Q: The starting design is a 68-residue minibinder against a carbon-phosphorus lyase complex accessory protein from Gammaproteobacteria.

Binder: EDEDEDEDEPGNVVFVNGKARVRREGSITTIEVEADDDEEIGSRLHFNMTRREARREARRFLRKLARR

Target: MSKLTLTFLGTGGAQQVPAFGCHCIVCQRARKQPQYRRKPCSAMLEYNGSRTLIDAGLHDLAEQFTPEQINQFLLTHYHMDHVQGLFPLRWGVGDSIPVYGPPDEMGCDDLFKHPGILDFNHTLTAFETIQLQGLSITPLPLNHSKLTFGYLFTTPPSSNRLSDGYRRLARSYREFFVPAAA

Folding the sequences together gives this model.
């Protein structure tokens, strides 16, 4: 049985919720009740013993993970609020951690010049599928911002019957929406 | 469509082909997808997109994939 787990560790924008200095009703509630907080974008994908961090906006990834607990990063794009959590991690101690992402020439600040234990030589090409421990990952170019990827994650079929699954994805998939901010 | 108002709210969209369970602990949301025995296609993750944009991109991608 294939099991794919996606955990949203942070779903907010660069300003977060609560926003610095904001006293609106939403931010006041978030200060009192942690379930209403929206930290910068980071998600965790787990499949077949592999842990992939999708974006690294959280400031405290080093407190939540050891280097051995992160098999790779998968970036949607290189805006600061999606990669800022990488800056302290690059100075870590351990084996190199691959960072997959769009073919952004600049990256963010000096990440490419001083990558530390992070390996950014894993750029992806739109629509070209890679395999990570049995999980197929297909980058999808998005029109939302420049040089941004969404990702299709496909598990192998578990039976001996072939599937016409992308037609079924178009007809029978369920949509889950996690709002970014108020 | 009755949900057009929500389609322009920015967020993170996951499309799932399979049985899904949702758990919440504090501010953390976990989506667990279990494949049916022969049908799991996978999930698509779109950060910082509206639902309208995500659905448009999903359809564009599926059309391109079908042509290959």
């Amino acid at each position: 049985m294939s099991k794919l787990t996606l955990t949203f560790l942070g779903t907010g924008g660069a300003q977060q919720v609560p926003a610095f200095g904001c006293h609106c009703i939403v931010c006041q509630r978030a200060r009192k009740q942690p379930q209403y907080r929206r930290k910068p974008c980071s998600a965790m994908l787990e499949y077949n013993g592999s842990r992939t961090l999708i974006d690294a906006g959280l400031h405290d990834l080093a407190e939540q993970f050891t280097p051995e607990q992160i098999n790779q990063f998968l970036l949607t794009h290189y805006h600061m609020d999606h990669v800022q959590g990488l800056f302290p991690l690059r100075w870590g101690v351990g084996d190199s951690i691959p960072v997959y992402g769009p073919p952004d020439e600049m990256g963010c600040d000096d990440l490419f010049k001083h990558p530390g234990i992070l390996d950014f030589n894993h750029t992806l090409t739109a629509f070209e599928t890679i395999q990570l421990q049995g999980l197929s990952i297909t980058p999808l170019p998005l029109n939302h911002s420049k040089l941004t990827f969404g990702y299709l994650f496909t598990t192998p079929p578990s039976s001996n019957r072939l599937s016409d699954g992308y037609r079924r994805l178009a007809r029978s998939y369920r949509e889950f929406f996690v709002p970014a901010a108020a | 469509e009755d949900e057009d108002e929500d389609e322009d709210e920015p967020g993170n969209v996951v499309f799932v082909n399979g049985k899904a369970r949702v758990r919440r602990e504090g501010s953390i949301t976990t989506i667990e997808v279990e494949a049916d025995d022969d049908e799991e296609i996978g999930s698509r993750l779109h950060f910082n997109m509206t639902r309208r944009e995500a659905r448009r991109e999903a359809r564009r991608f599926l059309r391109k994939l079908a042509r290959r």

How does the binder sit?

A: Its first strand pairs with the target strand around Phe176, and its third with the target's N-terminal strand. Its fourth strand and helix add side-chain contacts. All structures and outcomes here are computed, with nothing measured in a lab. Each trial mutates the reference, meaning the best binder so far.

Q: The first trial changes threonine 30 to leucine and glutamate 34 to valine. Thr30 hydrogen-bonds to target Thr7, and Glu34 rests against target Met1. Is the pair likely to make the binder stickier?

A: No, likely far less sticky. The variant has no reliable placement on the target, so contacts cannot show which mutation is responsible.

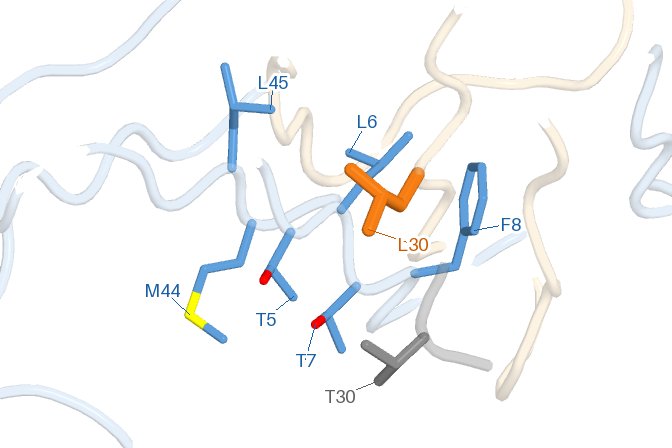
Threonine 30 to leucine, overlaid on the reference pose, with the old side chain gray, the new one orange, and target residues including Thr5, Thr7 and Phe8 blue. Throughout, dashed lines are the polar contacts of just the one model drawn; the text follows the consensus of the predictions, so the two can differ.

Q: Binder Phe47 nestles against target Phe8, Ala43, Ile54 and Thr76. Does changing phenylalanine 47 to lysine cost predicted affinity?

A: Yes, a great deal is predicted to be lost, and no dependable pose emerges. Burying a positive charge in this largely nonpolar pocket is probably costly.

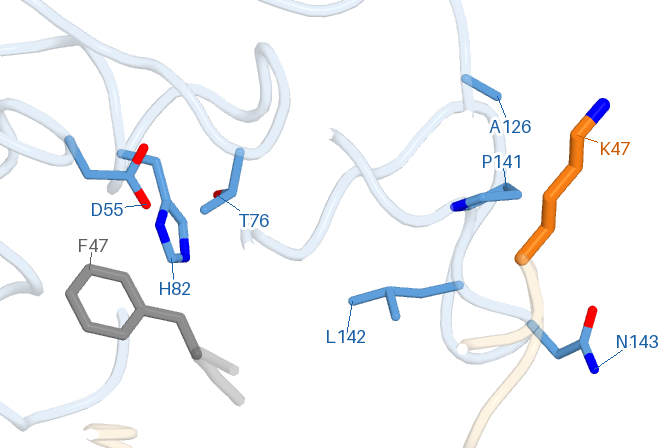
Phenylalanine 47 to lysine, overlaid on the reference pose near target Asp55, Thr76 and His82.

Q: In that same pocket, what does phenylalanine 47 to tryptophan do to binding?

A: Nothing notable; predicted binding holds steady. The larger ring reaches target Cys41, Ser42 and His82 and hydrogen-bonds to Asp55, but leaves Ile54. The pocket seems to accept extra bulk without rewarding it.

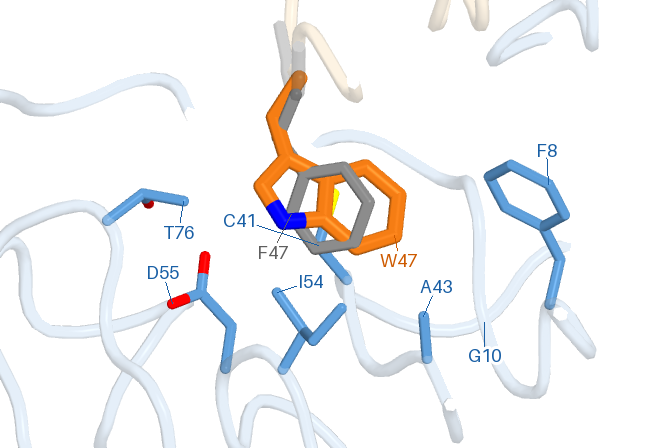
Phenylalanine 47 to tryptophan, among target Phe8, Cys41, Ile54 and Asp55.

Q: Is threonine 30 to valine, at the contact with target Thr7, likely to make the binder stickier?

A: No, likely unchanged. Valine still leans on Thr7 but has no hydroxyl, which suggests that the hydrogen bond is dispensable.

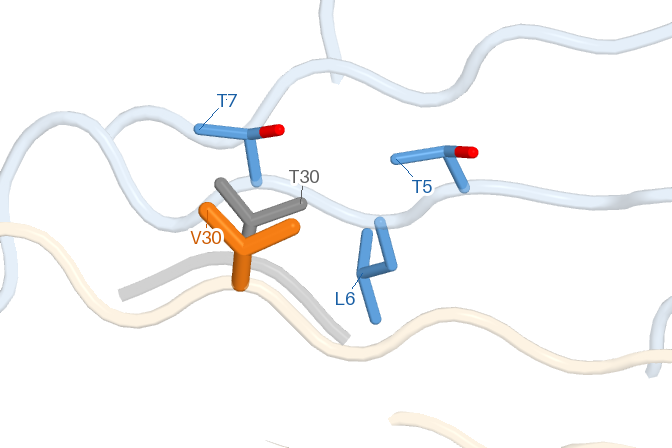
Threonine 30 to valine, beside target Thr5, Leu6 and Thr7.

Q: Next come glycine 26 to glutamine and serine 43 to tyrosine. The originals only graze target Gln35 and Phe153, respectively. Does this variant lose modelled affinity?

A: No, modelled affinity is preserved, and the starting design remains the reference. Gln26, in a binder loop, meets target Gln35. Tyr43, on the fourth strand, lies against target Leu4, Leu6, Leu45 and Phe153 and adds hydrogen bonds. The contacts do not explain why no gain follows.

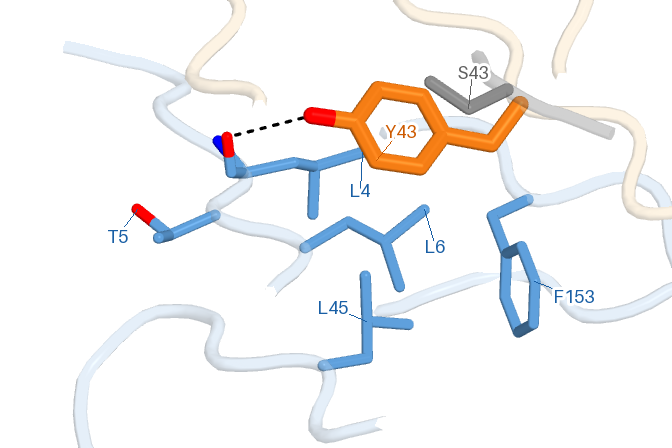
Serine 43 to tyrosine, near target Leu4, Leu6, Leu45 and Phe153.

Q: Binder Arg44, on the fourth strand, touches target Leu152, while Leu62, in the helix, touches target Ala170. What do arginine 44 to glutamate and leucine 62 to histidine do to binding?

A: They greatly strengthen predicted binding, and both enter the reference. Glu44 sits against target Leu140. His62 hydrogen-bonds to the backbone of target Ala170 and also contacts Tyr173. That bond may anchor the helix, and the charge reversal may help, but this trial cannot divide the credit.

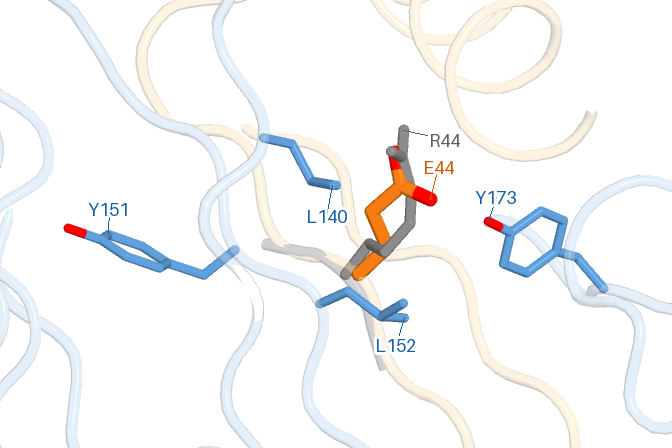
Arginine 44 to glutamate, near target Leu140, Leu152 and Tyr173.

Q: Binder Val16 pairs with the backbone of target Arg174 and touches Phe176. In the helix, binder Phe61 covers target Phe127, Leu140, Pro141 and Leu142. Are valine 16 to isoleucine and phenylalanine 61 to asparagine likely to make the binder stickier?

A: No, likely less sticky. The binder shifts, with Ile16 just brushing target Tyr173 and Asn61 finding no lasting partner. Either weaker strand pairing or lost nonpolar packing could be responsible.

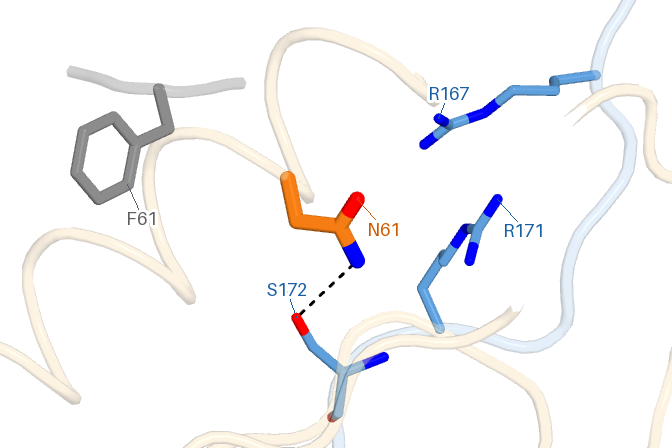
Phenylalanine 61 to asparagine, with the reference overlaid on the variant's pose near target Arg167, Arg171 and Ser172.

Q: Binder Val14 contacts target Leu6 and Phe8 and pairs with Phe176, while binder Glu44 meets target Leu140. With valine 14 to arginine and glutamate 44 to histidine, is predicted affinity lost?

A: Yes, the predicted loss is large, and the binder's position becomes uncertain. A long, charged side chain plausibly fits poorly between those nonpolar residues, though the histidine may contribute.

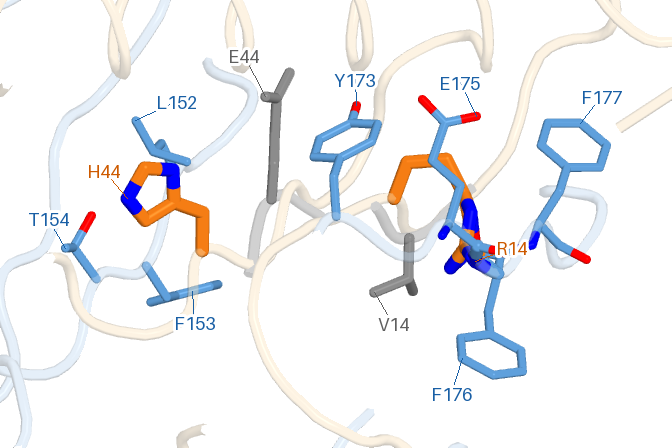
Valine 14 to arginine and glutamate 44 to histidine, with target Leu152, Tyr173 and Phe176.

Q: What does phenylalanine 61 to asparagine do alone, at the patch around target Phe127 and Leu142?

A: It weakens predicted binding. Asn61 again makes no stable contact, the pose moves, and binder Asn12 loses its backbone pairing with target Val178. The aromatic ring probably helps hold the whole binder in place.

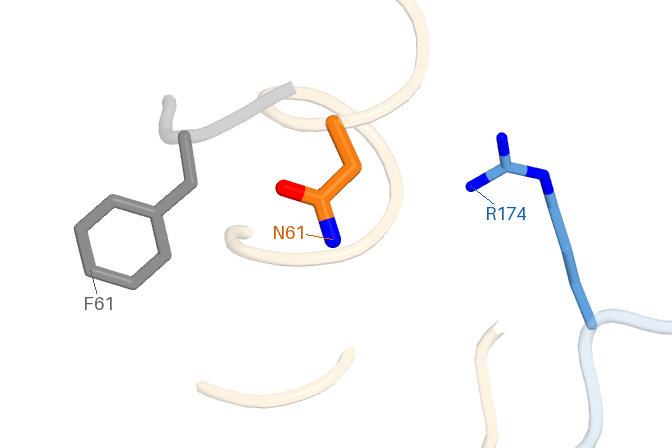
Phenylalanine 61 to asparagine, with the reference overlaid on the variant's pose near target Arg174.

Q: Pro10, in a binder loop, shares a backbone hydrogen bond with target Ala180, and binder Phe47 fills its pocket. Are proline 10 to glutamate and phenylalanine 47 to glutamine likely to make the binder stickier?

A: No, likely unchanged. Glu10 keeps the backbone bond, while Gln47 touches only target Thr76. The pocket apparently tolerates a neutral polar side chain, at least in this pairing, so lysine's problem was more likely its charge than the missing ring.

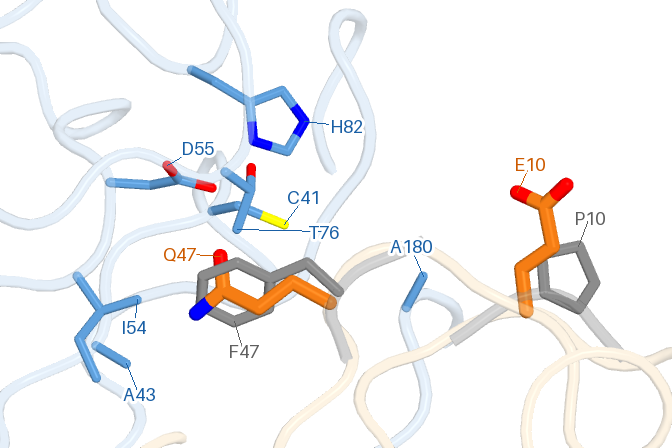
Phenylalanine 47 to glutamine and proline 10 to glutamate, with target Ile54, Thr76 and Ala180.

Q: Binder Glu25, on the second strand, has no persistent target contact. Does the glutamate 25 to aspartate variant lose computed affinity?

A: Yes, computed affinity falls sharply. Asp25 has no partner either, yet the binder shifts and loses contacts with target Phe177, Val178 and Ala180. Local contacts do not explain this. Aspartate's lower preference for strands might unsettle the binder's own sheet.

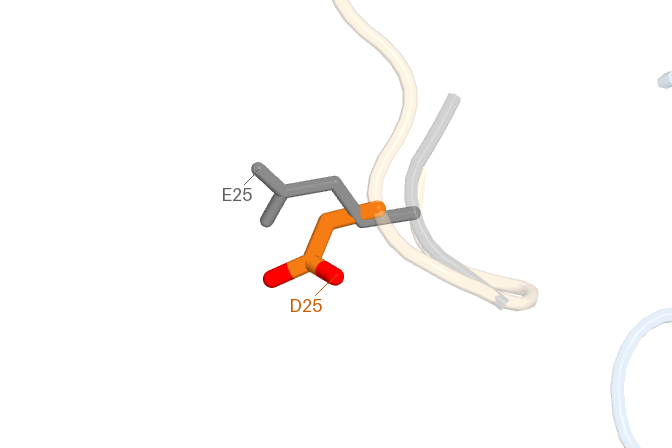
Glutamate 25 to aspartate, with no target residue near enough to draw.

Q: Binder Glu44 touches target Leu140, and binder His62 engages target Ala170 and Tyr173. What do glutamate 44 to lysine and histidine 62 to leucine do to binding?

A: They greatly weaken predicted binding. In an altered pose, Lys44 rests on target Leu152, as arginine did, and Leu62 only skims target Leu169 and Ala170. The restored positive charge, the missing hydrogen bond or both could be the cause.

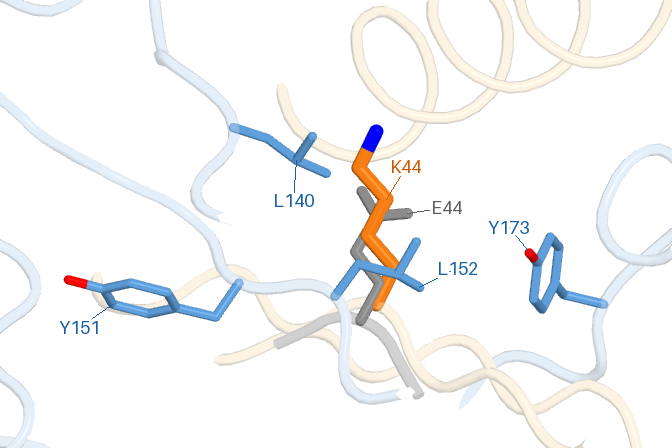
Glutamate 44 to lysine, near target Leu140, Leu152 and Tyr173.

Q: Is glutamate 44 to histidine alone, at that Leu140 contact, likely to make the binder stickier?

A: No, likely less sticky, even though His44 contacts target Leu152 and hydrogen-bonds to Tyr173. Glutamate itself therefore seems to matter. Arginine, lysine and histidine all settle on Leu152 instead of Leu140, but no salt bridge explains the preference.

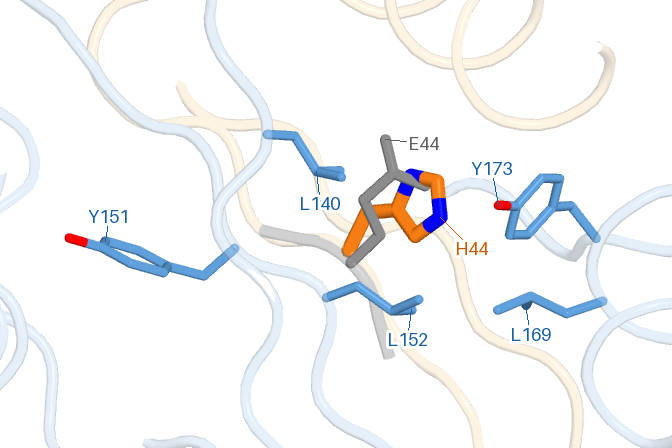
Glutamate 44 to histidine, near target Leu140, Leu152 and Tyr173.

Q: Now take phenylalanine 47 to arginine, in the pocket by target Phe8, with phenylalanine 61 to asparagine, by target Phe127. Does this variant lose predicted affinity?

A: Yes, predicted affinity drops steeply, leaving no trustworthy pose. Asn61 alone does less harm, so arginine probably adds to the damage, consistent with a pocket that disfavors positive charge.

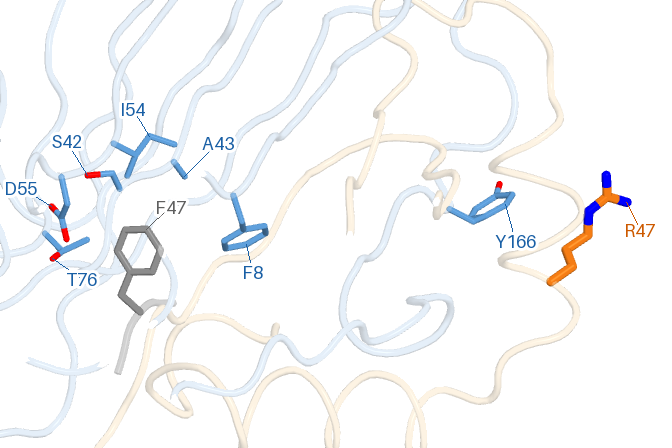
Phenylalanine 47 to arginine, overlaid on the reference pose near target Phe8, Ile54 and Asp55.

Q: In the reference, binder Ser43 pairs with the backbone of target Phe153. What does serine 43 to leucine do to binding?

A: It greatly strengthens predicted binding and joins the reference. Leu43 keeps the backbone bond and tucks against target Leu4 and Leu6, probably burying nonpolar surface that serine cannot cover. Tyrosine reached these residues without a gain, so leucine's shape may fit better, although tyrosine came with another mutation and an earlier reference.

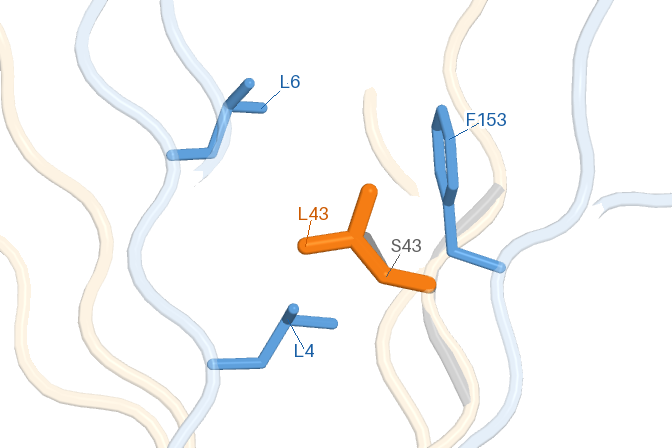
Serine 43 to leucine, beside target Leu4, Leu6 and Phe153.

Q: Binder Asn17, on the first strand, lies against target Tyr173. Is asparagine 17 to glutamine likely to make the binder stickier?

A: No, likely unchanged. The longer side chain reaches target Arg168 and Leu169 and hydrogen-bonds to the latter's backbone, perhaps trading one contact for others of similar worth.

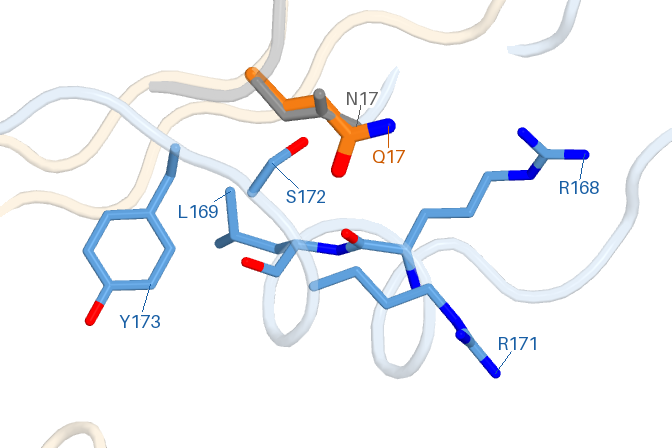
Asparagine 17 to glutamine, near target Arg168, Leu169 and Tyr173.

Q: Suppose asparagine 17 to glutamine comes with valine 33 to isoleucine, where the binder's backbone pairs with target Leu4. Does that variant lose expected affinity?

A: No, affinity is expected to be preserved. Gln17 makes the same exchange, and Ile33 keeps the backbone bond, which presumably gains nothing from an extra methyl group.

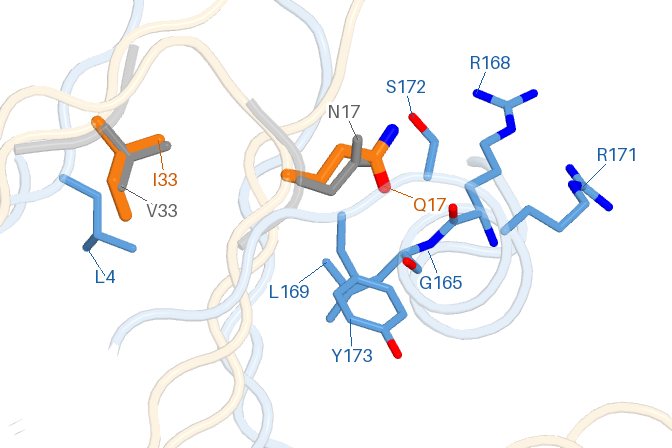
Asparagine 17 to glutamine and valine 33 to isoleucine, with target Leu4, Arg168 and Leu169.

Q: Which design comes out best overall?

A: The one carrying serine 43 to leucine, arginine 44 to glutamate and leucine 62 to histidine, which is predicted to bind far better than the start.

Its sequence: EDEDEDEDEPGNVVFVNGKARVRREGSITTIEVEADDDEEIGLELHFNMTRREARREARRFHRKLARR

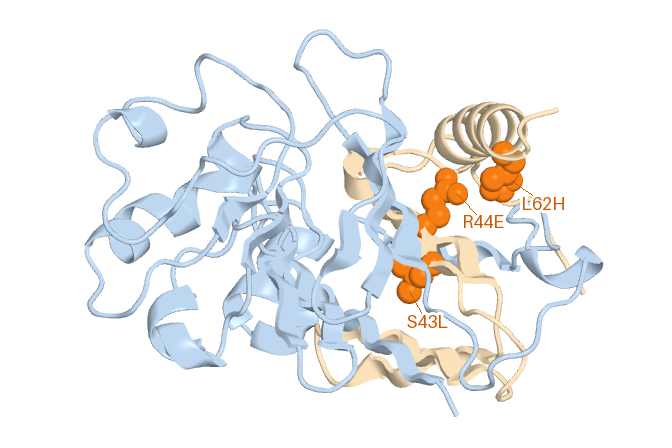
The final complex, with the target pale blue, the binder pale orange and the side chains that differ from the start as orange spheres.

Q: What does this target want from a binder?

A: The predictions favor backbone pairing through the binder's first, third and fourth strands, backed by nonpolar side chains. On the binder, that means leucine at 43 against target Leu4 and Leu6, phenylalanine at 61 over the patch around target Phe127, and probably a compact nonpolar residue at 14. They also favor glutamate at 44 together with a hydrogen-bonding histidine at 62, though histidine's own share is unresolved.

Binder position 47 accepts aromatic rings and apparently neutral glutamine, while 17, 30 and 33 tolerate conservative changes. The predictions argue against positive charge at 47 and probably at 14 and 44, against histidine at 44 or asparagine at 61, and against aspartate at 25, even though that position makes no lasting contact with the target.